Designing a minibinder against a HEPN domain-containing protein

A valine, small and greasy among long, positively charged neighbours, sat on a helix of our target, a HEPN domain-containing protein from unclassified Chloroflexota. Against this protein stood a helical minibinder of 74 residues.

The target sequence: MDWKVQVKTELDLARAAREAGNEGKARVCARRAAGYVIGEYLRQRELPSVRSSAYARLQYLRSLPNISPQVRNVTDHFLVRITPDHTLPVEVDLLSEVRWLAYELLADIIE

The starting binder: VARRRRRRRELERLLREIRRIKREYERFLRRHGLRGVREARRILRLLNRIDGELYGRLEEVKELEEEERERAAQ

Here is the predicted structure of the unmutated complex.
């Protein structure tokens, strides 16, 4: 419940940032949203508590045995550093990938 | 701790300043009918990239502060 509010809030901020032409902020907000999704996933699985940062949660999820190649690929997209010369593939939409990750990990449809 | 708090405040100040500059520039472009000019759009894109980088760095500092609080509570 609280995690879905947090995810929706960050996705709203990401959408607003994108509309304003600030893709860097949109990516940061999307990454925070992914962090909340992963946090809930780890809680439900009773896995060790990692640091609360989205970065730490993404790295931990990526390190787990038996994660699918698709989950690994998605976490890599969120881990791309936000720099002036950022290099995300043109077709990647991190906002859509947050929703995909919530469905994949939690069987939950965001929105 | 004290040094990190000062860094966070500096990043917040810089982000406010960049956003003030963006607003003033957008107002200038509107007043003079220059919003469609290629160079003006290029400058706005640069300002947005700077905003995004500052926002990301501020998020990193906030994450480190949160992790420190969590460790201290353990």
């Amino acid at each position: 419940m609280d995690w879905k509010v947090q995810v929706k809030t960050e996705l709203d901020l990401a959408r607003a940032a994108r509309e304003a032409g600030n893709e860097g902020k949109a990516r940061v907000c999307a990454r925070r949203a992914a962090g909340y999704v992963i946090g809930e996933y780890l809680r439900q699985r009773e896995l060790p508590s990692v640091r609360s940062s989205a970065y730490a949660r993404l790295q931990y999820l990526r390190s787990l045995p038996n994660i699918s190649p698709q989950v690994r690929n998605v976490t890599d997209h969120f881990l791309v550093r936000i720099t002036p010369d950022h290099t995300l593939p043109v077709e990647v939409d991190l906002l859509s990938e947050v929703r995909w990750l919530a469905y994949e990990l939690l069987a939950d449809i965001i929105e | 701790v004290a040094r990190r708090r000062r860094r966070r405040r500096e990043l917040e100040r810089l982000l406010r300043e960049i956003r003030r500059i963006k607003r003033e520039y957008e107002r200038f472009l509107r007043r003079h009918g220059l919003r469609g000019v290629r160079e003006a759009r290029r400058i706005l894109r640069l300002l947005n990239r700077i905003d995004g980088e500052l926002y990301g760095r501020l998020e990193e500092v906030k994450e480190l502060e949160e992790e420190e609080r969590e460790r201290a509570a353990q």

Every structure and every effect on binding here was computed rather than measured, and may be mistaken.

Variant 1. We began with E59D, in the binder's second helix, and the modelled interaction got stronger. The starting design had no reliable placement on the target. Now binder Asp59 rested against that valine, Val28, and formed salt bridges with target Arg31 and Arg32. Aspartate has glutamate's charge on a side chain one carbon shorter, so the gain probably came from geometry, with the acid held at a better distance from the arginines. E59D was carried forward.

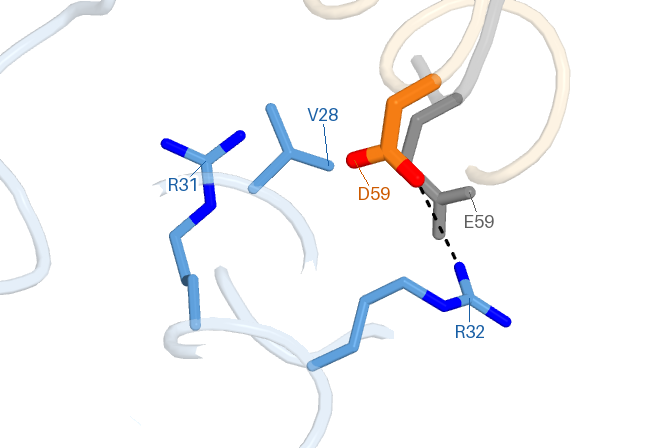
E59D is shown with the old side chain in gray, the new one in orange, and target Val28, Arg31 and Arg32 in blue. In every panel, a dashed line is a polar contact in that particular model; some don't hold up in repeat predictions, and the text doesn't count them.

Variant 2. With N48Q, D51M and Y55T, all in the second helix, the modelled interaction got far weaker. In the best design so far, binder Asn48 lay against target Gly21, Asp51 hydrogen-bonded to target Asn22, and Tyr55 covered target Lys25 and Val28. The variant could not be placed with confidence. Losing a polar partner and a broad ring together may have been too much, and the substitutions were dropped.

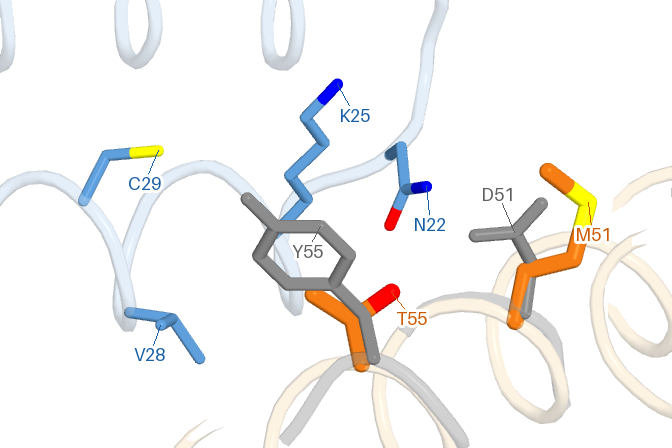
Y55T and D51M are laid onto the earlier design's pose, beside target Asn22, Lys25, Val28 and Cys29.

Variant 3. Next came N48D, Y55H and R71E, a set expected to hurt badly. Binder Arg71 had been near target Arg51, so reversing its charge might have eased a repulsion. But the variant also put an acid where Asn48 had met target Gly21, and shrank the ring over target Lys25 and Val28. No dependable complex emerged to separate these effects, and nothing was kept.

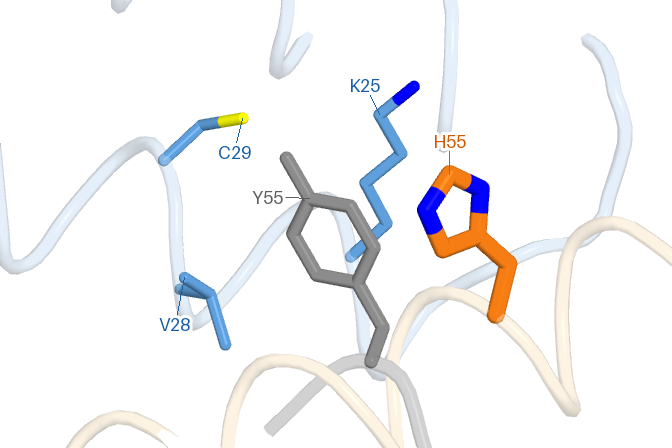
Y55H appears with target Lys25, Val28 and Cys29.

Variant 4. Pairing N48Q with E53I strengthened the modelled interaction. Binder Gln48 kept the contact with target Gly21 and, being longer than asparagine, reached the backbone of Ala20 with a hydrogen bond. Binder Ile53 leaned on target Pro84 as the glutamate had, perhaps offering a better match for that nonpolar ring. Binder Arg57 also settled against target Arg81, despite their like charges. Either substitution could have supplied the gain, and both stayed.

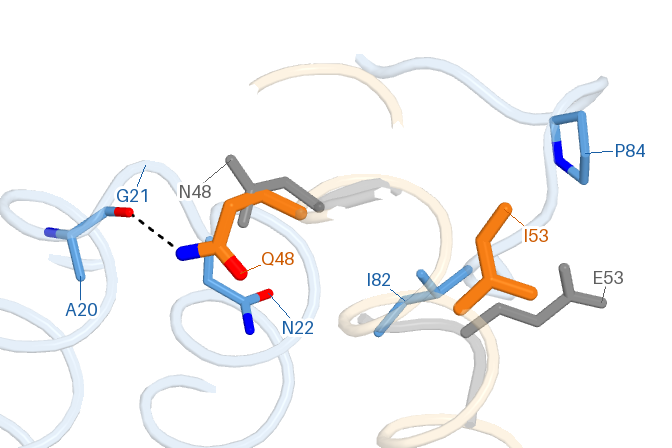
N48Q and E53I are drawn with target Ala20, Gly21, Asn22, Ile82 and Pro84.

Variant 5. Q48F, R57H and E70H together left the modelled interaction much weaker. Each replaced residue had made hydrogen bonds to the target: Gln48 to the backbone of Ala20, Arg57 to the backbone of Ile82, and Glu70 to Ser52. Disturbing these anchors along the helix plausibly explained why no convincing placement remained. The set was discarded.

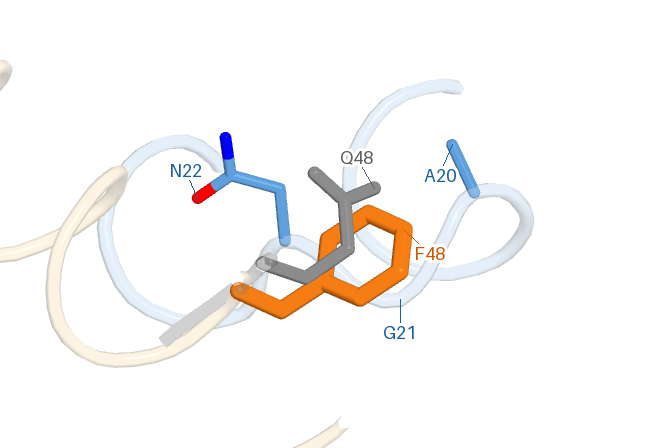
Q48F is seen beside target Ala20, Gly21 and Asn22.

Variant 6. Then came R19E, D51H and G56V, a combination expected to help. Binder Gly56 had only grazed target Val28 and Ile82, whereas Val56 nestled against Gly24 and Ile82. Valine can fill space that glycine leaves empty, a plausible but unisolated source of the gain. Binder His51 preserved the hydrogen bond to target Asn22, and Gln48 shifted its hydrogen bonding from Ala20 to that same asparagine. Binder position 19, in the first helix, had no lasting contact either way. All three substitutions were adopted.

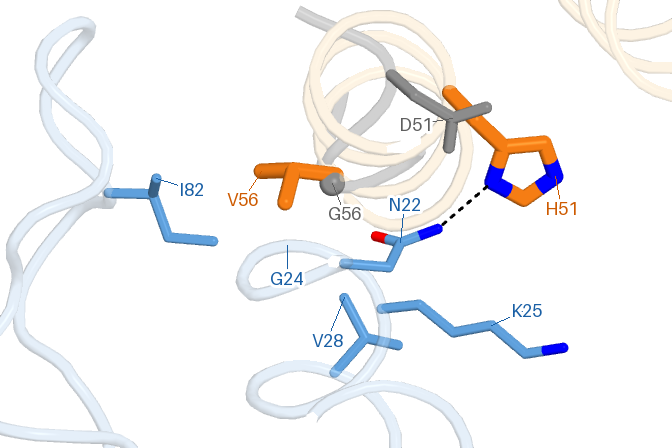
G56V and D51H are shown among target Asn22, Gly24, Lys25, Val28 and Ile82.

Variant 7. After H32Y and R49Q, the modelled interaction was essentially unchanged. Binder position 32, in the first helix, engaged the target with neither side chain, and Gln49 gave up only Arg49's faint contact with target Gly21 and Asp85. A salt bridge appeared between binder Glu70 and target Arg51, without net benefit. The best design so far stood.

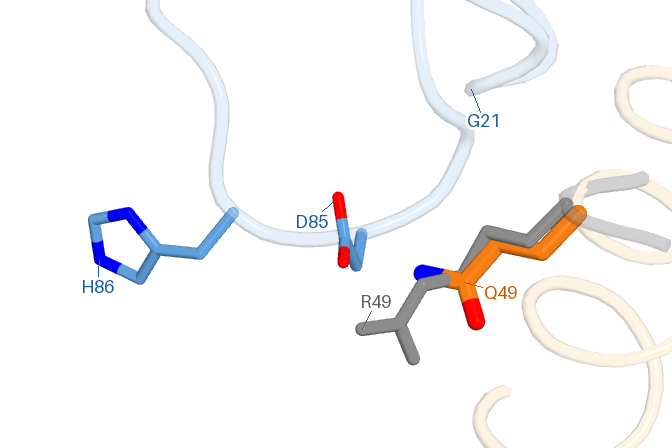
R49Q appears with target Gly21, Asp85 and His86.

Variant 8. E24D, R49Q and R57Q made little difference to the modelled interaction. Binder position 24 stayed off the interface, and position 49 still just brushed target Gly21. Gln57 removed a positive charge from beside target Arg81, and the backbone of binder Gly52 gained a hydrogen bond to target Asn22. The contacts did not explain why these changes brought no gain. None was retained.

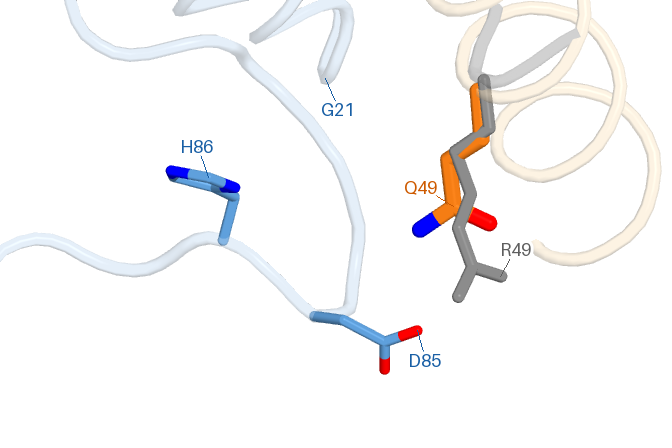
Target Gly21, Asp85 and His86 are drawn around R49Q.

Variant 9. With Y55R and E60K, the modelled interaction weakened sharply. Binder Tyr55 had lain across target Lys25 and Val28, and Glu60 had been at the edge of target Arg81. Both substitutions brought positive charge toward an already positive surface, so repulsion, along with the lost ring, may explain why the binder had no trustworthy placement. Both were rejected.

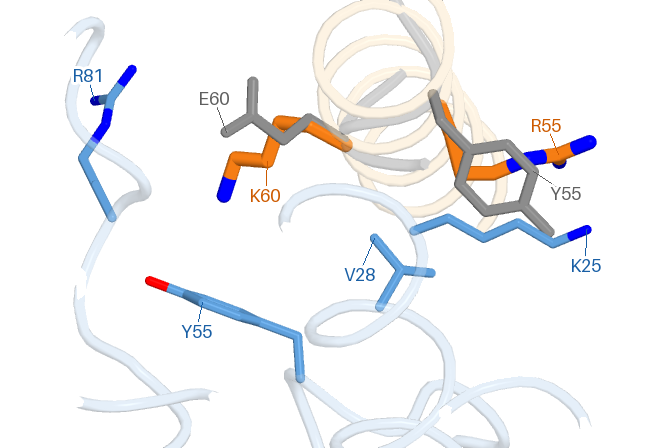
Y55R and E60K are overlaid on the earlier design's pose, with target Lys25, Val28, Tyr55 and Arg81.

Variant 10. V37D, on its own, was expected neither to help nor to hurt. This position lay in a binder loop, where neither valine nor aspartate held a contact with the target. Binder Arg57 no longer sat close to target Arg81, to no evident advantage, and the valine stayed.

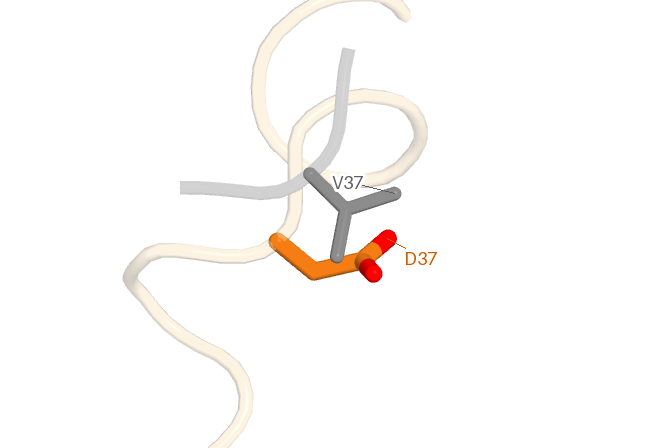
V37D is shown with no target residue near enough to draw.

Variant 11. Y55N and E67I made the modelled interaction far weaker. Binder Asn55 still met target Lys25 but lost Val28, and Gln48 traded its backbone hydrogen bond with target Asn22 for a bond to Ala20. Binder Ile67 found the target's own Tyr55, where Glu67 had only skimmed Arg51. That new contact apparently could not make up for the losses, and the pair was set aside.

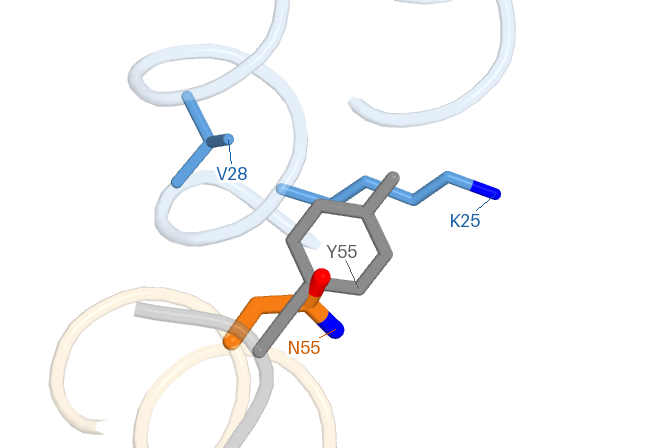
Y55N is seen with target Lys25 and Val28.

Variant 12. R4Y and K22I followed, both in the first helix, and the modelled interaction grew stronger. Neither position held a contact with the target before or after. Yet on the second helix, binder Glu63 and Glu70 gained salt bridges to target Arg51. A subtle change in how the binder's helices sat was possible, but the contacts did not reveal the cause. Both substitutions joined the best design so far.

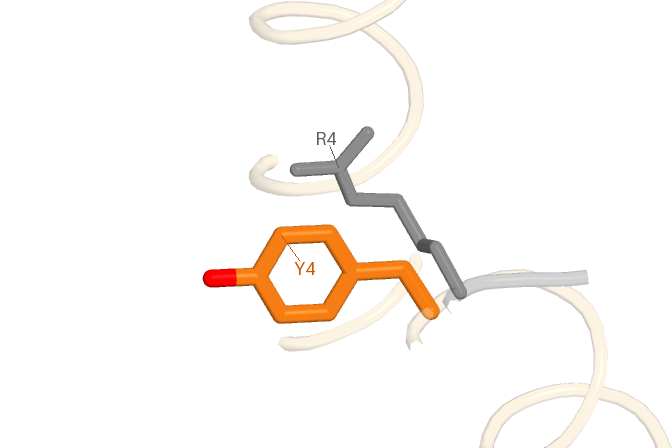
R4Y is drawn without target residues, none being close enough.

Variant 13. The pair Y55A and E66F was expected to hurt. Binder Tyr55 had by now added a hydrogen bond to target Arg32, whereas Ala55 scarcely reached Val28, and binder Asp59 lost its bridge to Arg32. Phe66 spread over target Arg51, Tyr55 and Ala56, where Glu66 had met only Arg51. Binder Glu63, meanwhile, left target Arg51 and Ser53 for Arg31. The new ring seemingly did not compensate for the missing one, and neither substitution was kept.

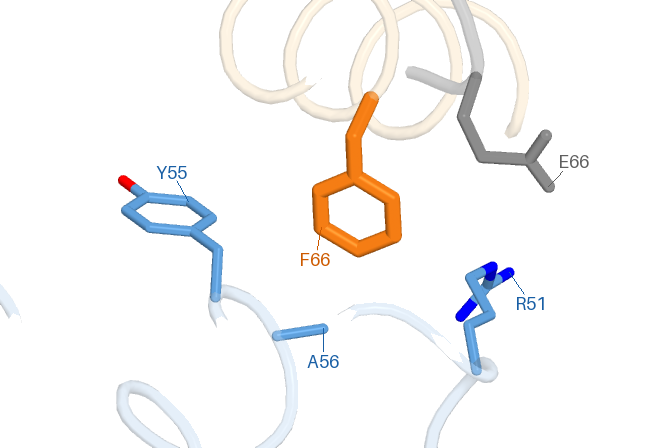
E66F appears beside target Arg51, Tyr55 and Ala56.

Variant 14. With Q48M and Y55I, the modelled interaction got weaker. Binder Met48 lost glutamine's hydrogen bonds to target Asn22 and made only glancing contact nearby. Binder Ile55 still covered target Lys25 and Val28 but had no hydroxyl to offer Arg32. The salt bridges from binder Asp59 to target Arg32 and from Glu60 to target Arg81 also went. Nonpolar contact alone appeared insufficient, and the variant was dropped.

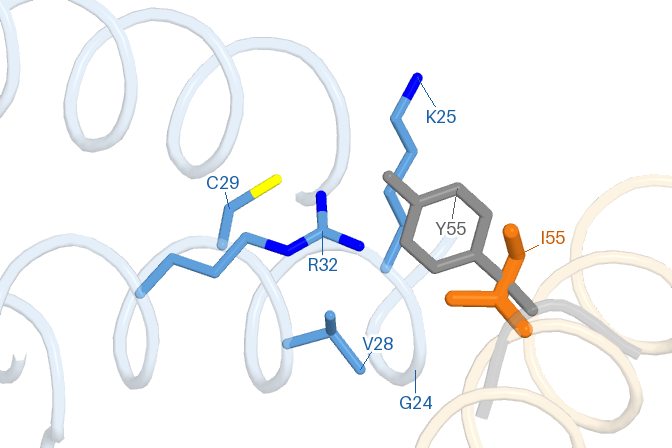
Y55I is shown among target Gly24, Lys25, Val28, Cys29 and Arg32.

Variant 15. H51K, by itself, weakened the modelled interaction greatly. Binder His51, like aspartate before it, had hydrogen-bonded to target Asn22, but with lysine no credible complex was found. Lysine is longer, cannot accept a hydrogen bond when charged, and may have been repelled by target Lys25. Histidine remained.

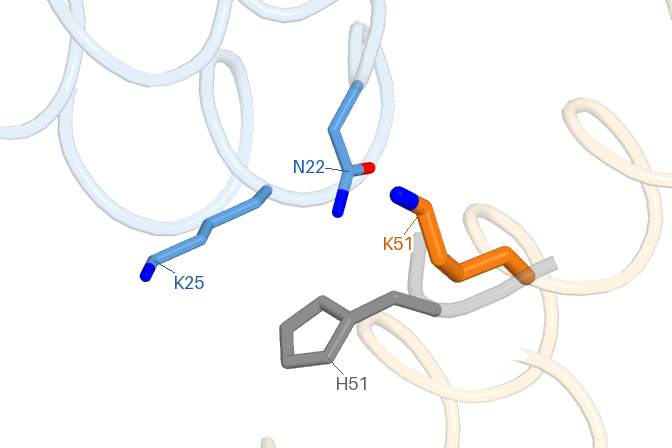
H51K is drawn next to target Asn22 and Lys25.

Variant 16. R45D and Y55M gave a weaker modelled interaction. Binder position 45 only brushed the target around Ala20, before and after. Binder Met55 kept contact with target Lys25 and Val28 but lost the hydrogen bond to Arg32, and binder Glu63 again left target Arg51 and Ser53 for Arg31. As in the alanine and isoleucine variants, Asp59 lost its bridge to Arg32, suggesting that the tyrosine had helped hold that arginine in place. Neither substitution was adopted.

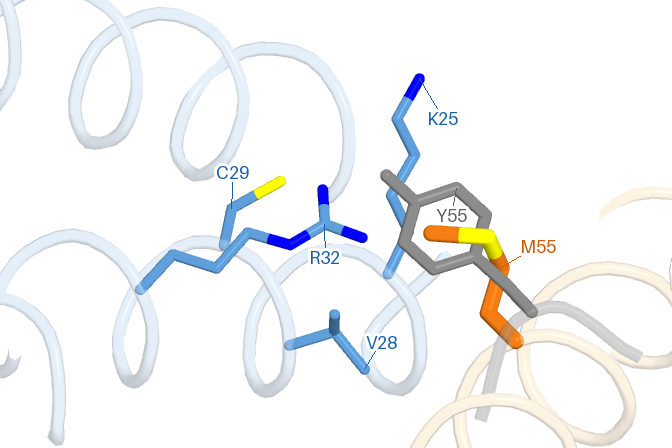
Y55M appears with target Lys25, Val28, Cys29 and Arg32.

The overall best was variant 12, carrying R4Y, R19E, K22I, N48Q, D51H, E53I, G56V and E59D. Its interface was predicted with confidence, and its modelled interaction was far stronger than at the start.

Its sequence: VARYRRRRRELERLLREIERIIREYERFLRRHGLRGVREARRILRLLQRIHGILYVRLDEVKELEEEERERAAQ

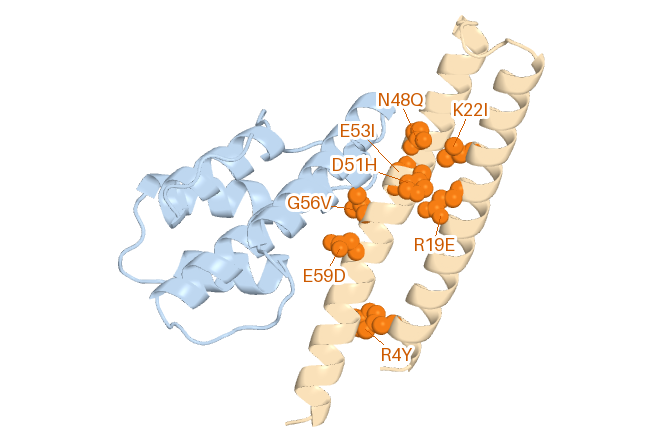
The whole final complex has the target in pale blue and the binder in pale orange, with side chains that differ from the start as orange spheres.

So what did this target want? The predictions favored one binder helix combining close packing with well-placed acids. At its centre, the short acid Asp59 met target Val28, Arg31 and Arg32, and was the only gain traced to a single substitution. Beside it, binder Tyr55 offered a ring to target Lys25 and Val28 and a hydroxyl to Arg32. Every variant replacing it fared worse, though always with other substitutions present. Toward one end, the predictions favored hydrogen-bonding Gln48 and His51 facing target Asn22, along with nonpolar Val56 against target Gly24 and Ile82. Toward the other, they favored a design with Glu60 facing target Arg81, and Glu63, Glu66 and Glu70 around target Arg51. They argued against lysine at binder position 51 and, less directly, against nonpolar side chains at 48, positive charge at 55 and 60, and giving up that central tyrosine.